A tryptophan on a beta strand is the most distinctive residue of this site on the large polyvalent protein associated domain-containing protein from Bacillota. Around it lie a phenylalanine on a short helix and a polar stretch of glutamates and asparagines.

Target sequence: MKSTIVQSNSFEANRFKTISDFKDCMRWHGEVEFEWNGKNYSITHPDKISISEANKQETEKLCSTADEALEYKVGDDRLRDVITQVTVWSRTI

Starting nanobody (VHH): QVQLVESGGGSVQAGGSLRLSCAASGSIDSSYPYGWYRQAPGKQRELVAAIDPDGDTLYADFVKGRFTISRDNAKNTVYLQMNSLKPEDTAVYYCKAFRLDRLRGRFTDEYWGQGTQVTVSS

A model of the two together, with the target as the first chain:
């Protein structure tokens, strides 16, 4: 491996390339801060998968599975349909 | 209190260039990620370009190499250089900054500029 991979775009490195990549992240309890159409969203794992608009507790949905989380509405879209296009600003795994 | 002040918008003929600036004031520093967004009448706001604190950039597909986001940390200013402008680029352009707690990985603050109009005529 070469140090030149440091020049790679960190946004691309953080991007979920497939729905399976997202499900793997959820399996390992990855925390995610992502953005879609100017709105920020947070995923955490208190007991279940918690997904919400960032800092808007009233928008929280607690999901038992990654498939359930993928039905969360981000604006007018289901997360499942845009998860490979969202801008991931931070993820722990 | 952080405030974002956008400038550089205006009217230009197709093929022209504009440089947008987003100057941050208050207690903002180089740790803030930034994004440029645009919204045309009747359309959803969409990401144009983003830059993280390390200087890595992201561009929407429609940019196709025509725009460049950059930052000058000494001036607390982020730029959007817009070249080869098309009528389809006509929109209000917004600057957004937000704080991301790197230790907890959470969004904590979010700030928007008031927007600057870009109009590209045929």
């Amino acid at each position: 491996m070469k140090s030149t991979i440091v020049q790679s775009n960190s946004f691309e490195a953080n991007r979920f390339k497939t729905i399976s990549d997202f499900k793997d992240c959820m399996r390992w309890h990855g925390e995610v801060e992502f953005e879609w159409n100017g709105k920020n969203y947070s995923i955490t794992h208190p007991d279940k998968i918690s997904i919400s608009e960032a800092n808007k507790q009233e928008t929280e949905k607690l999901c038992s599975t990654a498939d359930e989380a993928l039905e969360y509405k981000v604006g007018d879209d289901r997360l499942r349909d845009v998860i490979t296009q969202v801008t991931v600003w931070s993820r722990t795994i | 209190q952080v405030q974002l002040v956008e400038s550089g918008g205006g009217s230009v003929q197709a093929g022209g260039s504009l440089r947008l600036s987003c100057a941050a004031s208050g207690s903002i520093d180089s740790s803030y990620p930034y994004g440029w967004y645009r919204q045309a009448p009747g359309k959803q706001r969409e990401l144009v370009a983003a830059i993280d604190p390390d200087g890595d950039t992201l561009y929407a597909d429609f940019v196709k190499g025509r725009f460049t986001i950059s930052r000058d940390n000494a001036k607390n200013t982020v730029y959007l250089q817009m070249n080869s402008l098309k009528p389809e680029d006509t929109a209000v352009y917004y600057c957004k900054a937000f704080r991301l707690d790197r230790l907890r990985g959470r969004f904590t603050d979010e700030y928007w500029g008031q927007g600057t109009q870009v109009t590209v005529s045929s």

Binding was never measured; all structures and effects here came from a structure prediction model. Numbering is sequential along each chain, not by an antibody scheme.

At the start, residues from all three binder CDRs surrounded the tryptophan, Trp89. CDR2 also met target Asn9, Ser10 and Phe11, while CDR3 and the framework faced target Glu33, Glu35 and Asn40. Each mutant was made from the working design, meaning the best binder so far.

## Mutant 1: F107M

Binder Phe107, in CDR3, lay against target Glu33, Phe34, Asn40, Tyr41, Ala54 and Trp89, and its backbone hydrogen-bonded to Glu33 and Asn55. Predicted engagement of the target by the F107M variant waned sharply. The model could not place this mutant reliably, which suggests that the starting interface leaned heavily on the ring. Phenylalanine stayed.

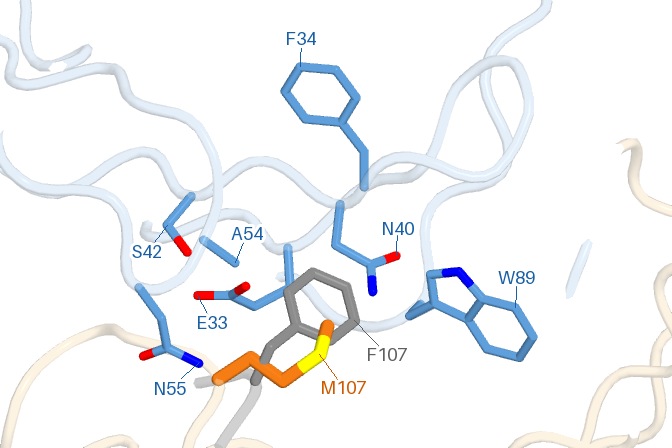
F107M near target Glu33, Asn40 and Trp89, with the old side chain gray, the new one orange and target residues blue. Here and below, any dashes link polar atoms that lie close in one sampled model; the text follows the consensus of the predictions, so the two can differ.

## Mutant 2: P33Y

Binder Pro33, in CDR1, rested on target Trp89. In the model, P33Y left the binder holding the target much more tightly, and it became the working design. Tyrosine kept the Trp89 contact, probably offering the indole a broader surface. Binder Leu47 also reached target Thr87, while binder Phe107 lost its backbone bond to target Glu33 and its contact with Phe34.

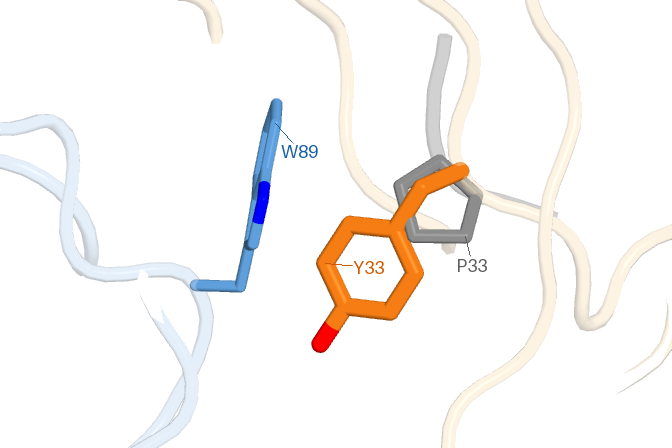
P33Y beside target Trp89.

## Mutant 3: K96L

Binder Lys96, in CDR3, formed a salt bridge with target Glu35. What K96L did was reduce predicted binding, so it was dropped. Leucine found no lasting partner. Binder Leu47 gained contact with target Trp89, but binder Tyr37 lost its hydrogen bond to target Glu35, and binder Trp112 left target Gly38. A nonpolar side chain apparently suited this acidic edge less well.

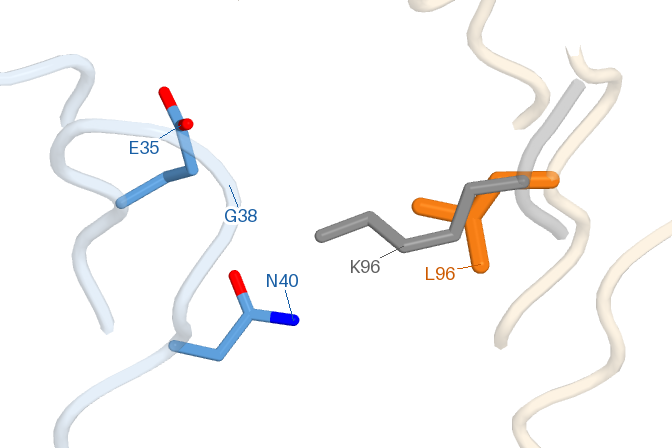
K96L with target Glu35, Gly38 and Asn40.

## Mutant 4: G105A

Binder Gly105, in CDR3, only grazed target Ser42. Modelled engagement by the G105A variant waned, and glycine was kept. Alanine brushed target Glu31, Glu33, Ser90 and Thr92, and binder Ala50 picked up target Phe11. These contacts did not explain the loss, though the loop may have needed glycine's backbone freedom.

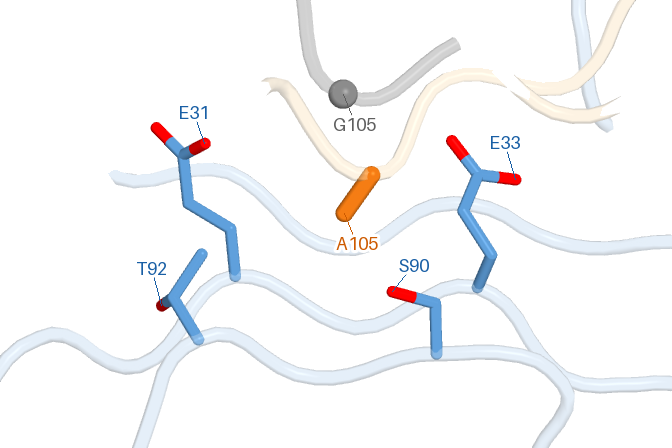
G105A with target Glu31, Glu33, Ser90 and Thr92.

## Mutant 5: D52N

Binder Asp52, in CDR2, hydrogen-bonded to target Ser10 and sat against Phe11. D52N was predicted to leave the binder holding less tightly and was discarded. Asparagine kept the Phe11 contact but lost the bond. Nearby, binder Asp56 leaned on target Ser10 but lost its bond to that residue's backbone and its contact with Asn9. A carboxylate was probably the better hydrogen-bond acceptor here, helping to hold CDR2 in register.

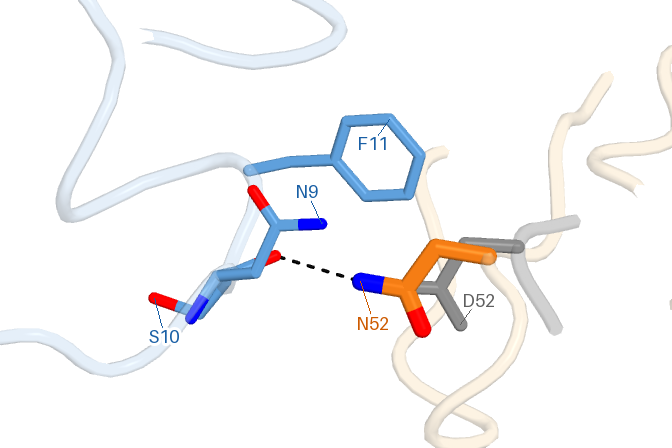
D52N with target Asn9, Ser10 and Phe11.

## Mutant 6: L58F

Binder Leu58, in CDR2, touched target Phe11 and Thr87. What L58F did was boost computed binding, and it joined P33Y in the working design. The new ring contacted only Phe11, so pairing aromatic rings may have been worth more than reaching Thr87. Target Glu35 gained a contact with binder Leu47 and lost its salt bridge with binder Lys96, so that bridge appeared dispensable.

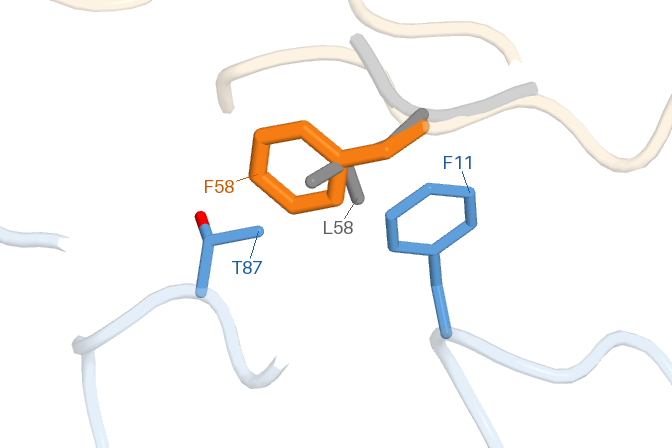
L58F with target Phe11 and Thr87.

## Mutant 7: F107M on the P33Y/L58F background

Binder Phe107 now lay against target Glu33, Asn40, Ala54 and Trp89, with a backbone bond to Asn55. Predicted engagement by the F107M variant waned, and the working design stood. Methionine kept only Asn40 and Trp89, and binder Leu100 left target Glu33. New polar contacts, including a salt bridge from binder Arg104 to target Glu31, apparently fell short of replacing the ring's packing.

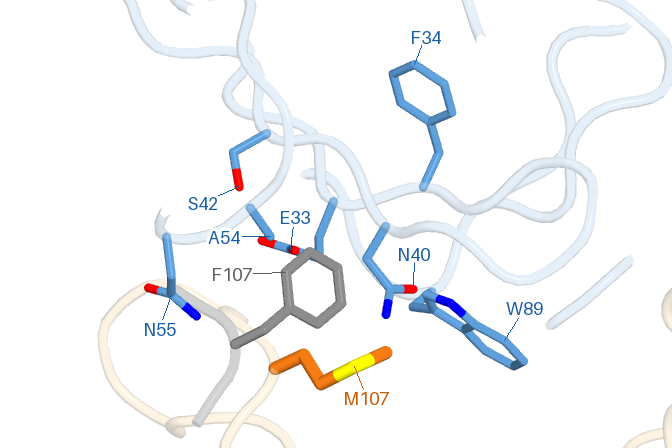
F107M among target Glu33, Asn40, Ala54, Asn55 and Trp89.

## Mutant 8: Y33S/D56L/F107S

Binder Tyr33 and Phe107 both touched target Trp89, while binder Asp56, in CDR2, hydrogen-bonded to target Ser10 and contacted Asn9 and Phe11. By prediction, Y33S/D56L/F107S left the binder holding far less tightly, and it was rejected. No dependable binding geometry emerged. Losing both rings and a polar anchor probably undermined several parts of the interface, though no single substitution could be blamed.

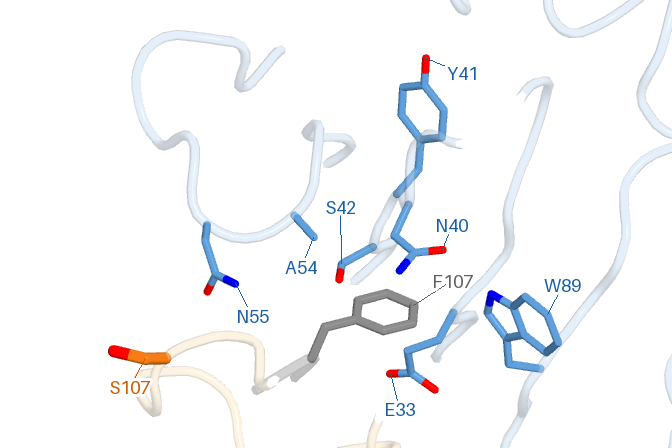
F107S, with the variant laid onto the earlier design's pose, near target Glu33, Asn40 and Trp89.

## Mutant 9: F107T

Binder Phe107 spanned target Glu33, Asn40, Ala54 and Trp89. What F107T did was reduce expected binding, so it was not kept. Threonine's backbone bonded to target Glu33 and Asn55, but it packed against Asn40 alone. It was probably too short to cover the same surface, and a new bond from binder Lys96 to target Asn40 did not make up the difference.

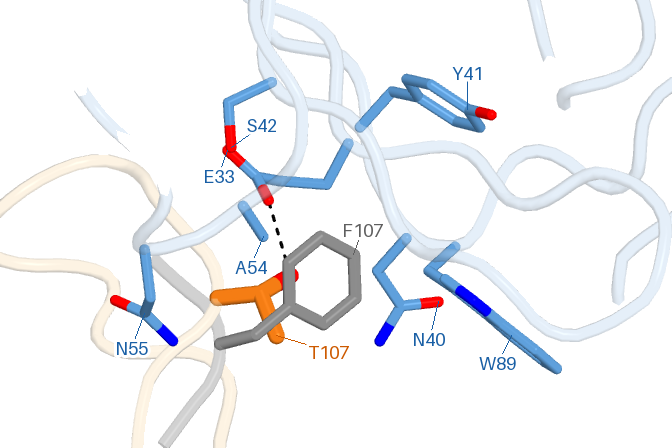
F107T with target Glu33, Asn40, Ala54, Asn55 and Trp89.

## Mutant 10: D56R/F58I/F107Y

Binder Asp56 bonded to target Ser10, binder Phe58 met target Phe11, and binder Phe107 reached from target Asn40 to Trp89. Computed engagement by the D56R/F58I/F107Y variant fell steeply, and it was set aside. Arginine merely skimmed target Ser8 and Phe11, while isoleucine still met Phe11. Tyrosine added a hydrogen bond to Asn40 but no longer reached Trp89. The lost Ser10 bonding was a plausible cause, although the substitutions were not tested separately.

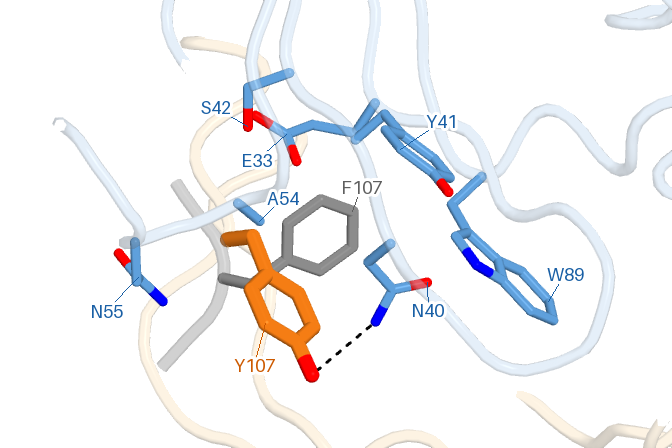
F107Y with target Glu33, Asn40, Ala54, Asn55 and Trp89.

## Mutant 11: D52L

Binder Asp52 still bonded to target Ser10 and touched Phe11. In the model, D52L left the binder attached less tightly, and aspartate stayed. Like asparagine, leucine preserved the Phe11 contact and gave up the hydrogen bond. No other contacts changed, which strengthened the case that this bond mattered.

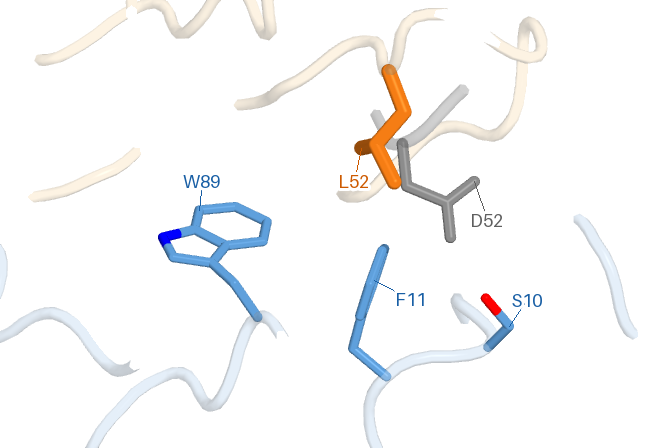
D52L with target Ser10, Phe11 and Trp89.

## Mutant 12: D56F/F58V/F98S

Binder Asp56 and Phe58 held the region around target Ser10 and Phe11, and binder Phe98, in CDR3, pressed on target Trp89. What D56F/F58V/F98S did was greatly reduce predicted binding, and it went no further. The model settled on no convincing complex. Both aromatic landmarks of the target may have lost their support at once, but the share of each substitution was unknown.

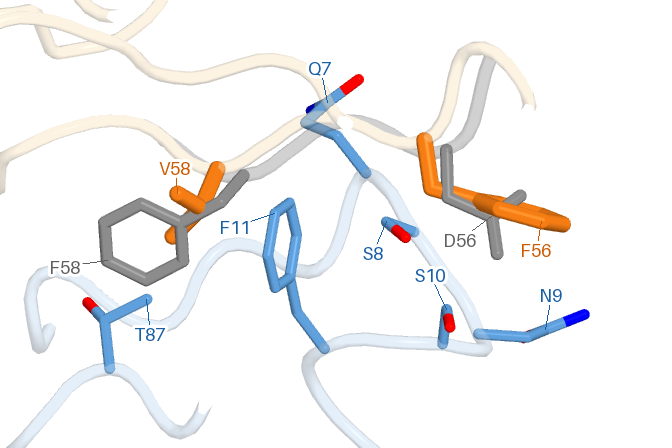
D56F and F58V with target Asn9, Ser10, Phe11 and Thr87.

## Mutant 13: F98L

Binder Phe98 had target Trp89 as its partner. Modelled engagement by the F98L variant waned sharply, leaving the working design unchanged. Leucine still touched Trp89, and binder Gln44 and Lys96 gained hydrogen bonds to target Asn37 and Asn40, respectively. The contacts did not account for the drop; leucine may have fitted poorly with the rest of CDR3 as it then stood.

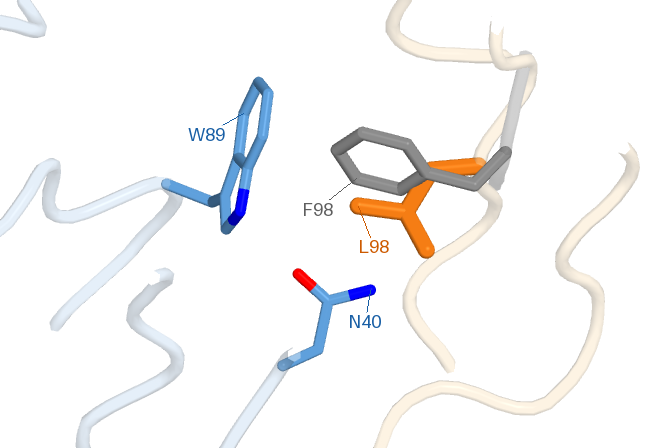
F98L with target Asn40 and Trp89.

## Mutant 14: Y33R

Binder Tyr33 lay against target Trp89. Y33R was predicted to leave the binder gripping less tightly, so tyrosine remained. Arginine also met Trp89, and target Glu35 regained its salt bridge with binder Lys96 while losing binder Leu47. Since proline, arginine and tyrosine all reached the indole, tyrosine's advantage probably lay in the quality of its aromatic packing.

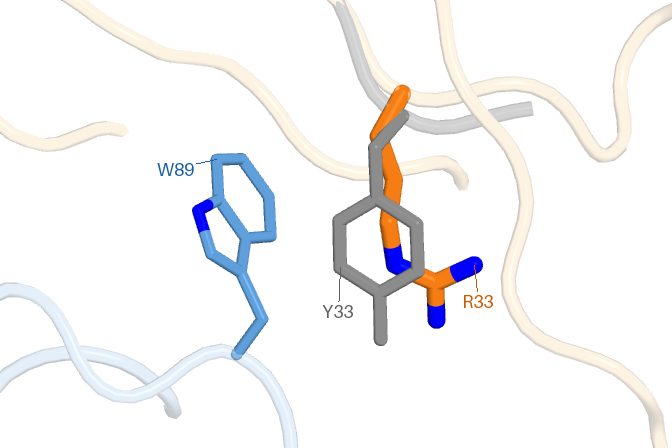
Y33R beside target Trp89.

## Mutant 15: D56Q/G105R/F107L

Binder Asp56 bonded to target Ser10, binder Gly105 grazed target Glu33 and Ser42, and binder Phe107 covered the patch beside target Trp89. What D56Q/G105R/F107L did was cut computed binding severely, and it was dropped. Glutamine touched Ser10 without bonding, and arginine rested on target Thr92. Leucine packed against target Asn40 and Ala54 but missed Trp89. The losses at Ser10 and Trp89 echoed mutant 10 and may have contributed, as may the removal of glycine.

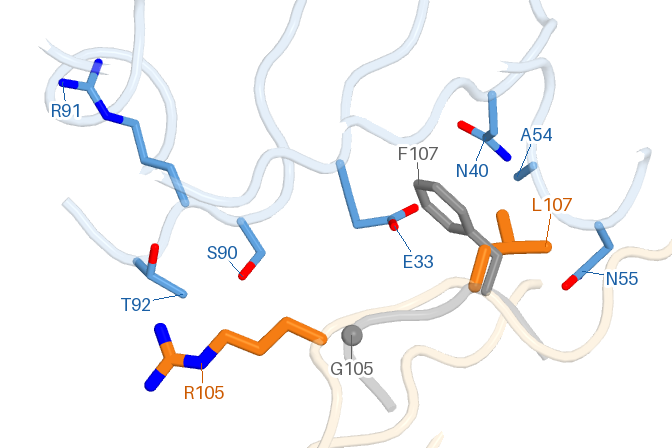
F107L and G105R with target Glu33, Asn40, Ala54 and Thr92.

## Mutant 16: F98L/R104T/F107M

In binder CDR3, Phe98 and Phe107 both touched target Trp89, whereas binder Arg104 had no stable partner. Predicted engagement by the F98L/R104T/F107M variant intensified, and all three substitutions were kept.

Leucine stayed on Trp89, and threonine brushed target Glu31. Methionine lay against target Glu33 and Asn40, with backbone bonds to Glu33 and Asn55, while binder Leu100 lost its contact with target Glu33. The notable change was at the unaltered binder Arg106, which now formed salt bridges with target Glu31 and Glu33 and a hydrogen bond to the backbone of Val32.

F98L and F107M had each been unfavorable alone, so the combination probably let the loop resettle and present Arg106 to the glutamates. R104T was never tested alone and could not be given the credit.

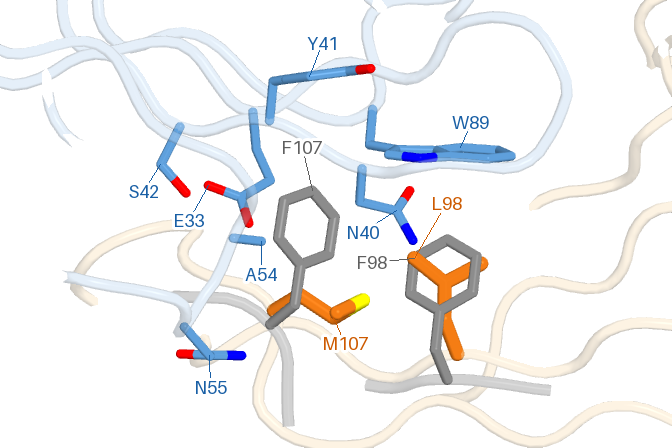
F107M and F98L with target Glu33, Asn40, Asn55 and Trp89.

## The resulting design and the target's preferences

The best design was P33Y/L58F/F98L/R104T/F107M. It was predicted to bind far better than the starting nanobody, and its interface was modelled with confidence.

Final sequence: QVQLVESGGGSVQAGGSLRLSCAASGSIDSSYYYGWYRQAPGKQRELVAAIDPDGDTFYADFVKGRFTISRDNAKNTVYLQMNSLKPEDTAVYYCKALRLDRLTGRMTDEYWGQGTQVTVSS

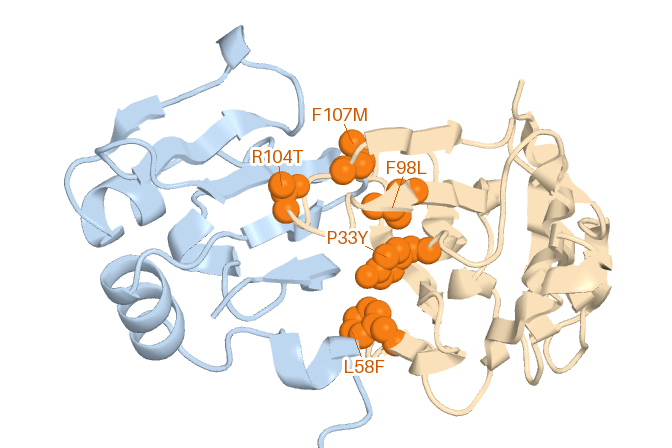
The whole final complex, with the target pale blue, the binder pale orange and side chains that differ from the start as orange spheres.

The predictions favored a binder that met the target's aromatic residues with rings of its own: Tyr33 against target Trp89, supported by nonpolar side chains at binder positions 50, 98 and 100, and Phe58 against target Phe11. Beside target Ser10 they favored a hydrogen-bonding aspartate at binder position 52, and probably at 56, although that position was only changed alongside others. On the polar stretch they favored binder Arg106 facing target Glu31 and Glu33, with binder Tyr37 and Glu110 still bonded to target Glu35 and Asn40, respectively.

The binder substitutions to avoid, by the same predictions, were asparagine or leucine at 52, leucine at 96, arginine at 33 and alanine at 105. Replacing binder Phe98 or Phe107 alone was also unfavorable in every case tried. Leucine and methionine were favored there only together and with Thr104, so CDR3 substitutions against this target are best judged in combination.